# Reading the Binding Surface of a Cytidylate Kinase-Like Protein

Let's begin with a histidine, whose ring can both pack against a neighbor and form hydrogen bonds. It sits among arginines and hydrophobic side chains on our target, a cytidylate kinase-like family protein from Chloroflexota. Every complex we discuss is a computer model, and every binding outcome a prediction drawn from it.

Here is the target: MNYSFLKRFEINITIGGQVCSGGIEIGQRVSSEINKPNFSRIMLRKLARKLGTDVHGVVRKERSFSSFGVRIANKLESLVSEGSLYGFHNDSGMFWNIPELREASVKKLPGQISDAEYIEAFFSIGNEQTSSEGSVIIKRGGCLNMKNQSNVFHVGVFAPREKRIIKMASRLNVGVGEAKALLEKFDAERRAWFRKIADTEPEDQNLYDLVIESDNIFNEDKYVRKIITAIAQ

And here is our starting minibinder, 83 residues long: DDEELEELYEEAKELVKKIRKEKNKDVDREDIINFLMKIARGKIESEKGLKVFFKILEKFSNKELKEILFDWYLEAEEILDLV

Co-folded model of the target and the binder:
Amino acid sequence: MNYSFLKRFEINITIGGQVCSGGIEIGQRVSSEINKPNFSRIMLRKLARKLGTDVHGVVRKERSFSSFGVRIANKLESLVSEGSLYGFHNDSGMFWNIPELREASVKKLPGQISDAEYIEAFFSIGNEQTSSEGSVIIKRGGCLNMKNQSNVFHVGVFAPREKRIIKMASRLNVGVGEAKALLEKFDAERRAWFRKIADTEPEDQNLYDLVIESDNIFNEDKYVRKIITAIAQ
Amino acid sequence: DDEELEELYEEAKELVKKIRKEKNKDVDREDIINFLMKIARGKIESEKGLKVFFKILEKFSNKELKEILFDWYLEAEEILDLV
Repeated sequence: MNYSFLKRFEINITIGGQVCSGGIEIGQRVSSEINKPNFSRIMLRKLARKLGTDVHGVVRKERSFSSFGVRIANKLESLVSEGSLYGFHNDSGMFWNIPELREASVKKLPGQISDAEYIEAFFSIGNEQTSSEGSVIIKRGGCLNMKNQSNVFHVGVFAPREKRIIKMASRLNVGVGEAKALLEKFDAERRAWFRKIADTEPEDQNLYDLVIESDNIFNEDKYVRKIITAIAQ
Repeated sequence: DDEELEELYEEAKELVKKIRKEKNKDVDREDIINFLMKIARGKIESEKGLKVFFKILEKFSNKELKEILFDWYLEAEEILDLV
């Protein structure tokens, strides 16, 4: 297949699907093979800038849509923002008086970003042109916020749960039991996010122009070729 | 800064490895707090604010501090496209 054709097109490719299904590796390879930049971190930084926070603040907000996403870290950032520090409980009618934190220059914390503000910003950055020469967007919900753009091709990557557990164990260097628990957590967070953003699931095949069922996540070459062949048609 | 994030991520990764390896041993509380203070410098510009933030961290149990670290670590995994 002659890939020089694709280098001239301003095509955007989104890689979505399931956690630990090989989509990251496939997307990175596609980006390299067709010489189009991986815009995933740029999109995340644009979202952080629109929301007045940093990339951790964005990810923390996204994870908060799931019941797993209520964390001590979000409580800590709320306490810093509200100035509640020395044994006072935050309930109706109580005030915390720590002027030093009020004077501190702090970026907007995730607990201060409403769901509506997040959703509006998320779709806004998708409606903006991502690159004049095209791009690859790995994760970040490109299948949702770039859904109706004419120069975008959406790929969904899926794999059997047992292979995804093995991939998680390998990537995080943890045992199978812990990998299973972490995968369940990340799956729940992604599903809650998709449901909150667009009332859908990552497994909704209508989101994608091409669906890849990975049966061996260590053999990305054939999946990369499948994507490139589909785009060239 | 991506380079700064990657450096912090590697530091967190080594700290998490130590905690996982020695799960029945007392957590090195000072190391966790020092790491979290390093992150706070990106969010809090004043020395007064950093001193107050440090006092907030000292109110958390060892279990809570581990959870804060682990949560930050998993966020970094997502940002760096490792998960």

That histidine is the target's His56. Each round changes the binder and compares it with the current lead, initially the starting design.

## The fourth helix and its surroundings

Round one changes lysine 55 to arginine, glutamate 78 to proline and valine 83 to isoleucine. Predicted binding is greatly reduced, with no reliable pose. The binder's Glu78 had formed salt bridges with the target's Lys139 and Arg140. Proline removes that charge and disrupts helices, making it the likeliest culprit.

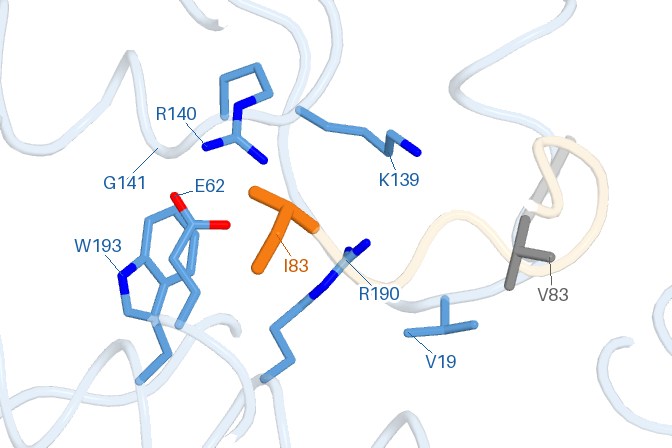
Valine 83 to isoleucine, overlaid on the lead's pose near target Lys139 and Arg140, with the old side chain gray, the new orange and target residues blue. In every panel, a dashed line is a polar contact in that particular model; the description keeps to bonds found in a majority of the models.

Round two takes arginine 20 to glutamate, serine 46 to alanine and glutamate 67 to asparagine. The modelled interaction gets much weaker, and its geometry uncertain. The binder's Arg20 had paired with the target's Glu178, so reversing its charge plausibly causes repulsion. The other two positions made only glancing contact.

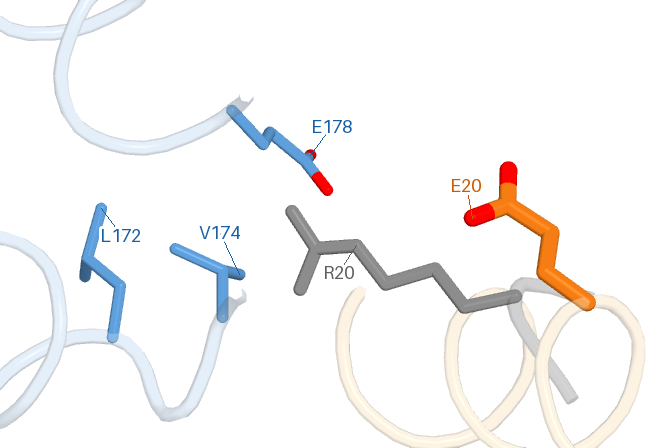
Arginine 20 to glutamate, overlaid on the lead's pose beside target Val174 and Glu178.

Round three changes valine 52 to isoleucine and aspartate 71 to glutamate. This pair comes out ahead in the prediction and becomes the current lead. Binder position 52 keeps packing against the target's Leu101, exchanging Ile98 for Glu100. The longer acid at 71 trades salt bridges with the target's Arg63 and Arg71 for one with Lys185, and rests against Val70. Extra reach may help, though we cannot divide the credit.

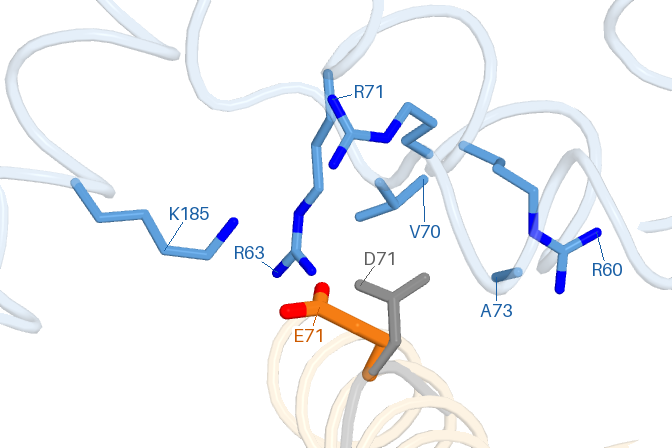
Aspartate 71 to glutamate among target Arg63, Val70, Arg71 and Lys185.

In round four we have phenylalanine 70 to lysine and isoleucine 79 to leucine. The design falls far behind in the prediction, without a dependable pose. The binder's Phe70 had covered the target's Leu182, a poor partner for a charge. Its Ile79 had nestled against the target's Leu44, Val55, His56 and Val59, where different branching may fit badly.

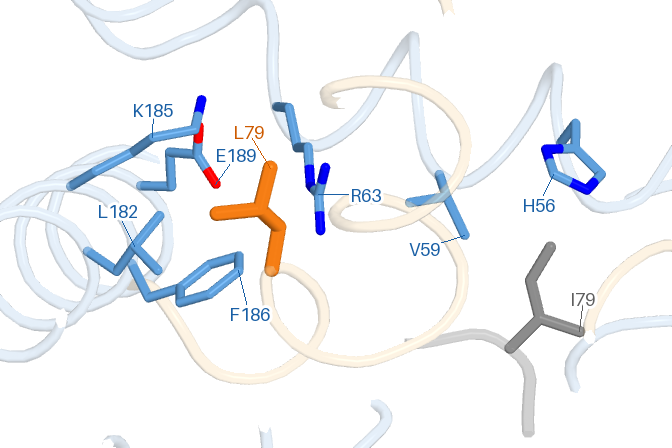
Isoleucine 79 to leucine, overlaid on the lead's pose near target His56 and Val59.

Round five combines tyrosine 73 to tryptophan, glutamate 75 to glycine and isoleucine 79 to leucine. The combination is predicted to be severely deleterious, and docking is unresolved. Glycine cannot replace the hydrogen bond from the binder's Glu75 to the target's His56, or its salt bridge to Arg60. Leucine at 79 is again suspect, but never tested alone.

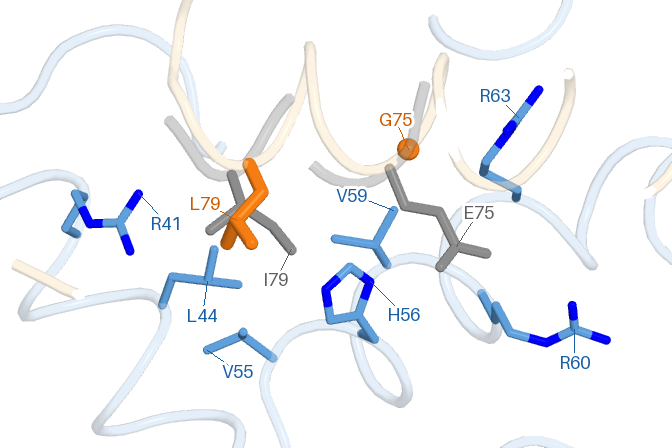
Isoleucine 79 to leucine and glutamate 75 to glycine, with target His56, Val59 and Arg60.

## The edges of the interface

Round six brings glutamate 6 to aspartate, glutamate 67 to tryptophan and leucine 80 to tryptophan. Predicted binding drops sharply, leaving no trustworthy pose. All three positions had little or no steady contact, so the contacts offer no explanation.

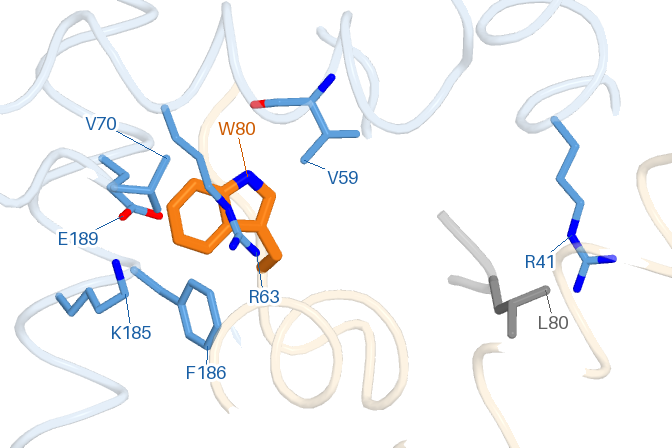
Leucine 80 to tryptophan, overlaid on the lead's pose with target Arg41, Val59 and Arg63.

Round seven changes lysine 48 to leucine, leucine 80 to phenylalanine and leucine 82 to valine. The modelled interaction gets weaker. The binder shifts, and both its Phe80 and Val82 now touch the target's Phe186. But salt bridges to the target's Glu100, Arg41 and Glu178 disappear, perhaps outweighing the new packing.

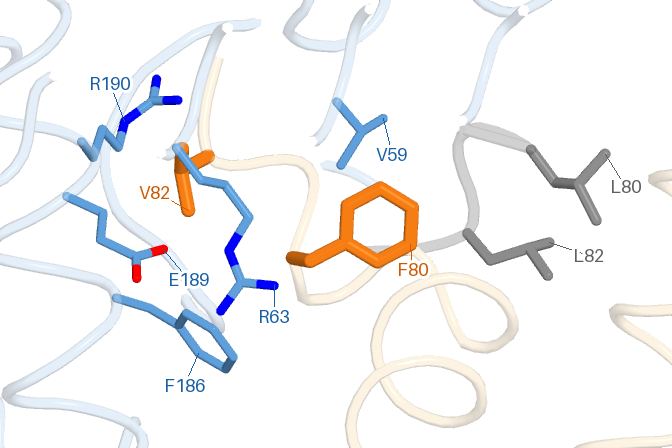
Leucine 82 to valine and leucine 80 to phenylalanine near target Phe186 and Arg190, with the old binder overlaid on the new pose.

For round eight, take aspartate 2 to glutamine, leucine 5 to serine and glutamate 67 to tyrosine. Predicted binding is much reduced, and the binder's placement unclear. Its Asp2 had bridged the target's Arg41 and Arg45; neutral glutamine cannot supply that charge, which may contribute.

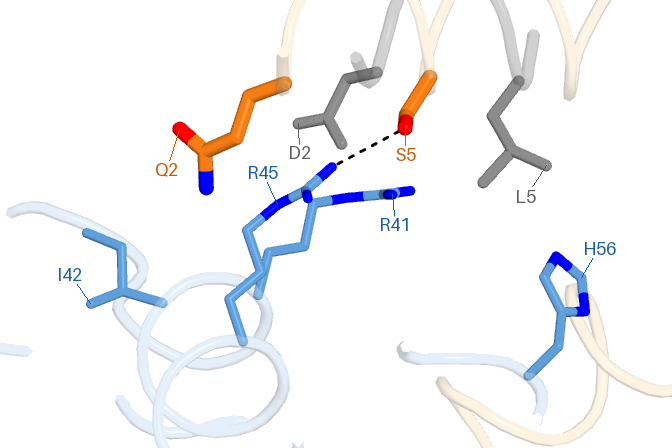
Aspartate 2 to glutamine and leucine 5 to serine, with target Arg41, Arg45 and His56.

## The helical faces and neighboring loops

Round nine changes leucine 74 to methionine and alanine 76 to glycine. These come out far behind in the prediction, with no convincing pose. The binder's Leu74 had leaned on the target's Phe186. Methionine is more flexible and glycine loosens helices, so either might unsettle this face.

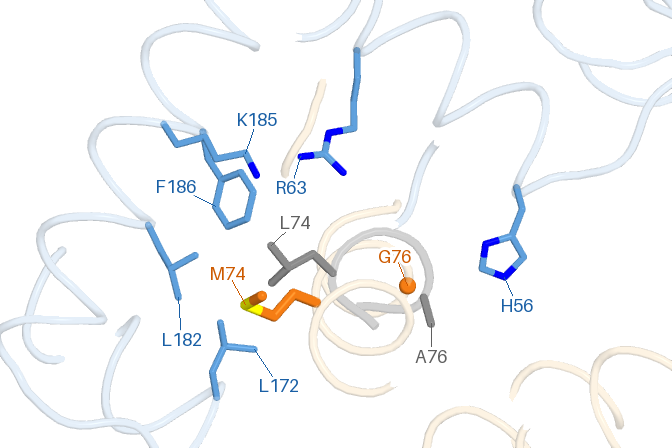
Leucine 74 to methionine and alanine 76 to glycine, with target His56, Arg63 and Phe186.

Round ten makes glutamate 45 to glycine, phenylalanine 53 to tyrosine and tryptophan 72 to tyrosine. Predicted binding is improved, and all three carry forward. The binder's Gly45 forms a backbone-to-backbone hydrogen bond with the target's Ala104, so here, in a loop, flexibility may be useful. Its Tyr53 adds the target's Leu101 to existing contacts with Leu76 and Val80, while its Tyr72 stays against His56. No single change can claim the gain.

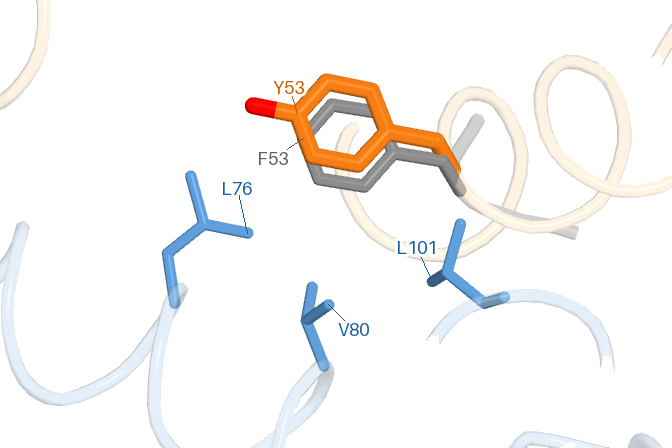
Phenylalanine 53 to tyrosine beside target Leu76, Val80 and Leu101.

Round eleven changes only leucine 82 to glutamate, which is predicted to be deleterious. The backbone hydrogen bond to the target's Arg171 survives, but the acid gains no salt bridge. The binder's first helix loses packing against the target's Arg41 and Val55, suggesting an indirect effect.

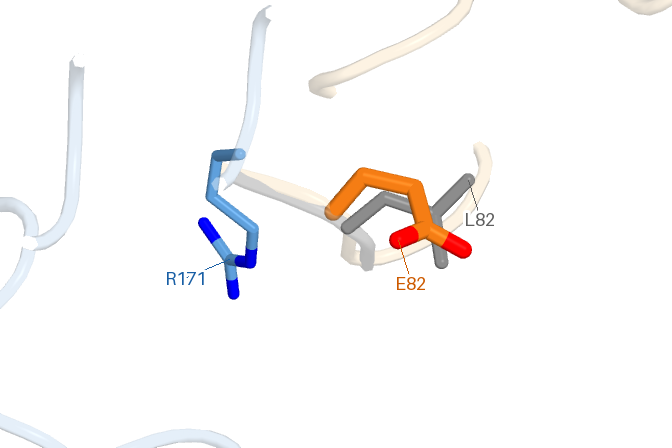
Leucine 82 to glutamate beside target Arg171.

Round twelve tests aspartate 2 to asparagine, and the modelled interaction becomes far weaker. The salt bridges to the target's Arg41 and Arg45 give way to a hydrogen bond with Arg45. Since the side chains are similar in size, we infer that charge matters, consistent with the earlier glutamine.

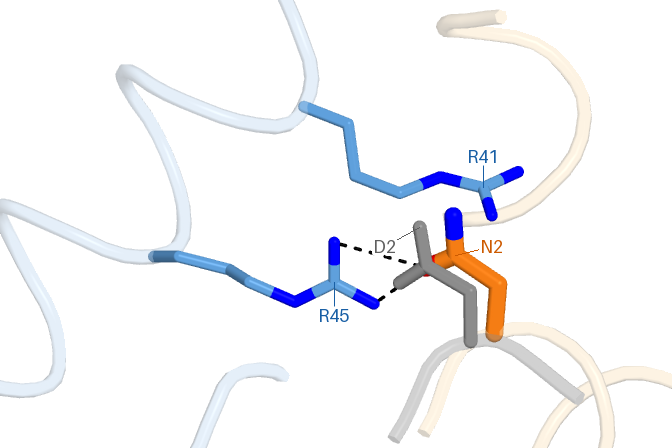
Aspartate 2 to asparagine beside target Arg41 and Arg45.

Round thirteen pairs tyrosine 53 to phenylalanine with glutamate 75 to aspartate. Predicted binding is heavily reduced, and no clear pose emerges. Earlier leads accommodated phenylalanine, so suspicion falls on aspartate, which keeps the charge but may not reach the target's His56 and Arg60.

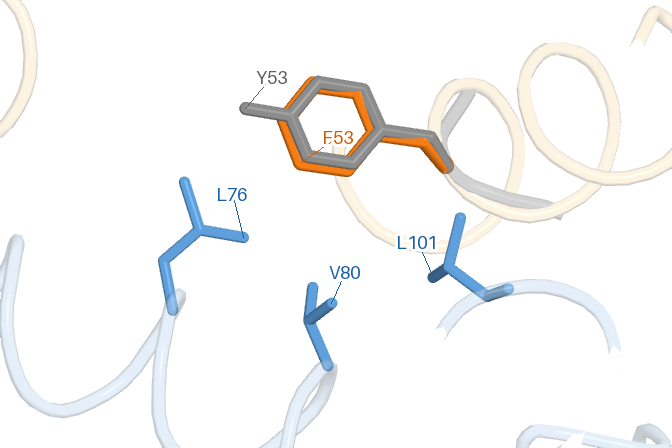
Tyrosine 53 to phenylalanine, overlaid on the lead's pose with target Leu76, Val80 and Leu101.

Round fourteen changes glutamate 77 to leucine. This is predicted to be beneficial, and it becomes the current lead. Both side chains pack against the target's Leu172, but leucine probably suits that greasy neighbor better than an acid does. The binder's Glu71 also gains a salt bridge to the target's Arg63.

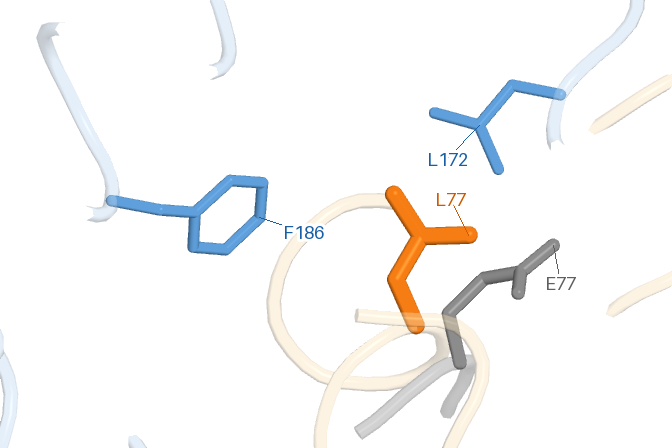
Glutamate 77 to leucine with target Leu172 and Phe186.

Round fifteen changes lysine 59 to valine and aspartate 81 to glutamine. The design comes out behind in the prediction. Binder position 59 makes no steady contact either way. Position 81 exchanges its salt bridge to the target's Lys139 for contacts with Ile138, and the binder's Glu78 loses its bridge to Arg140. Weaker charge pairing is a plausible cause.

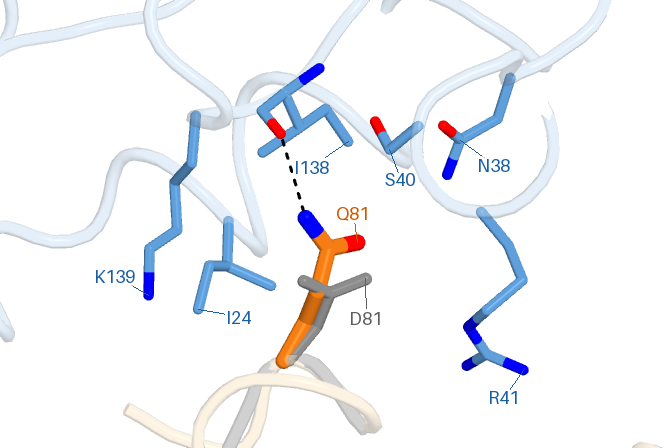
Aspartate 81 to glutamine with target Ile138 and Lys139.

## The whole interface

Our best design comes from round fourteen, with a confidently modelled interface and predicted binding far better than at the start. It carries Gly45, Ile52, Tyr53, Glu71, Tyr72 and Leu77.

Its sequence is: DDEELEELYEEAKELVKKIRKEKNKDVDREDIINFLMKIARGKIGSEKGLKIYFKILEKFSNKELKEILFEYYLEALEILDLV

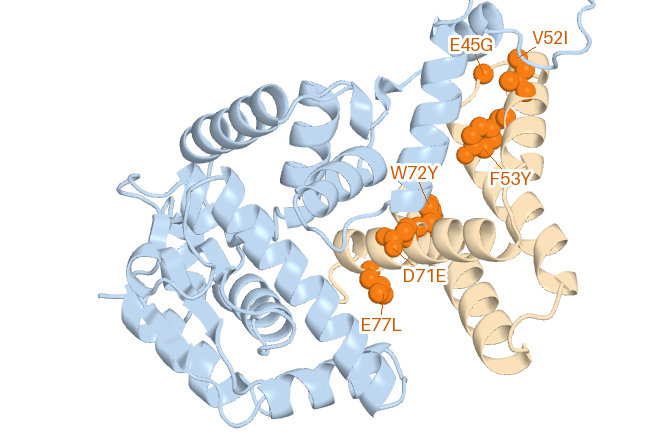
The final complex, target pale blue and binder pale orange, with side chains that differ from the start as orange spheres.

So what does this target want? The predictions favor acids facing its basic residues: the binder's Asp2 at Arg41 and Arg45, Glu71 at Arg63 and Lys185, Glu75 at His56 and Arg60, and Glu78 and Asp81 near Lys139. The binder's Arg20 and Lys48 meet the target's acidic Glu178 and Glu100.

They also favor hydrophobic packing from binder Ile52, Phe70, Leu74, Leu77 and Ile79, tyrosines at 53 and 72, and glycine in the loop at 45. They disfavor neutralizing Asp2 or making position 82 acidic. More tentatively, since these changes came in groups, they argue against shortening Glu75, reshaping Ile79, or putting proline or glycine into the binder's fourth helix.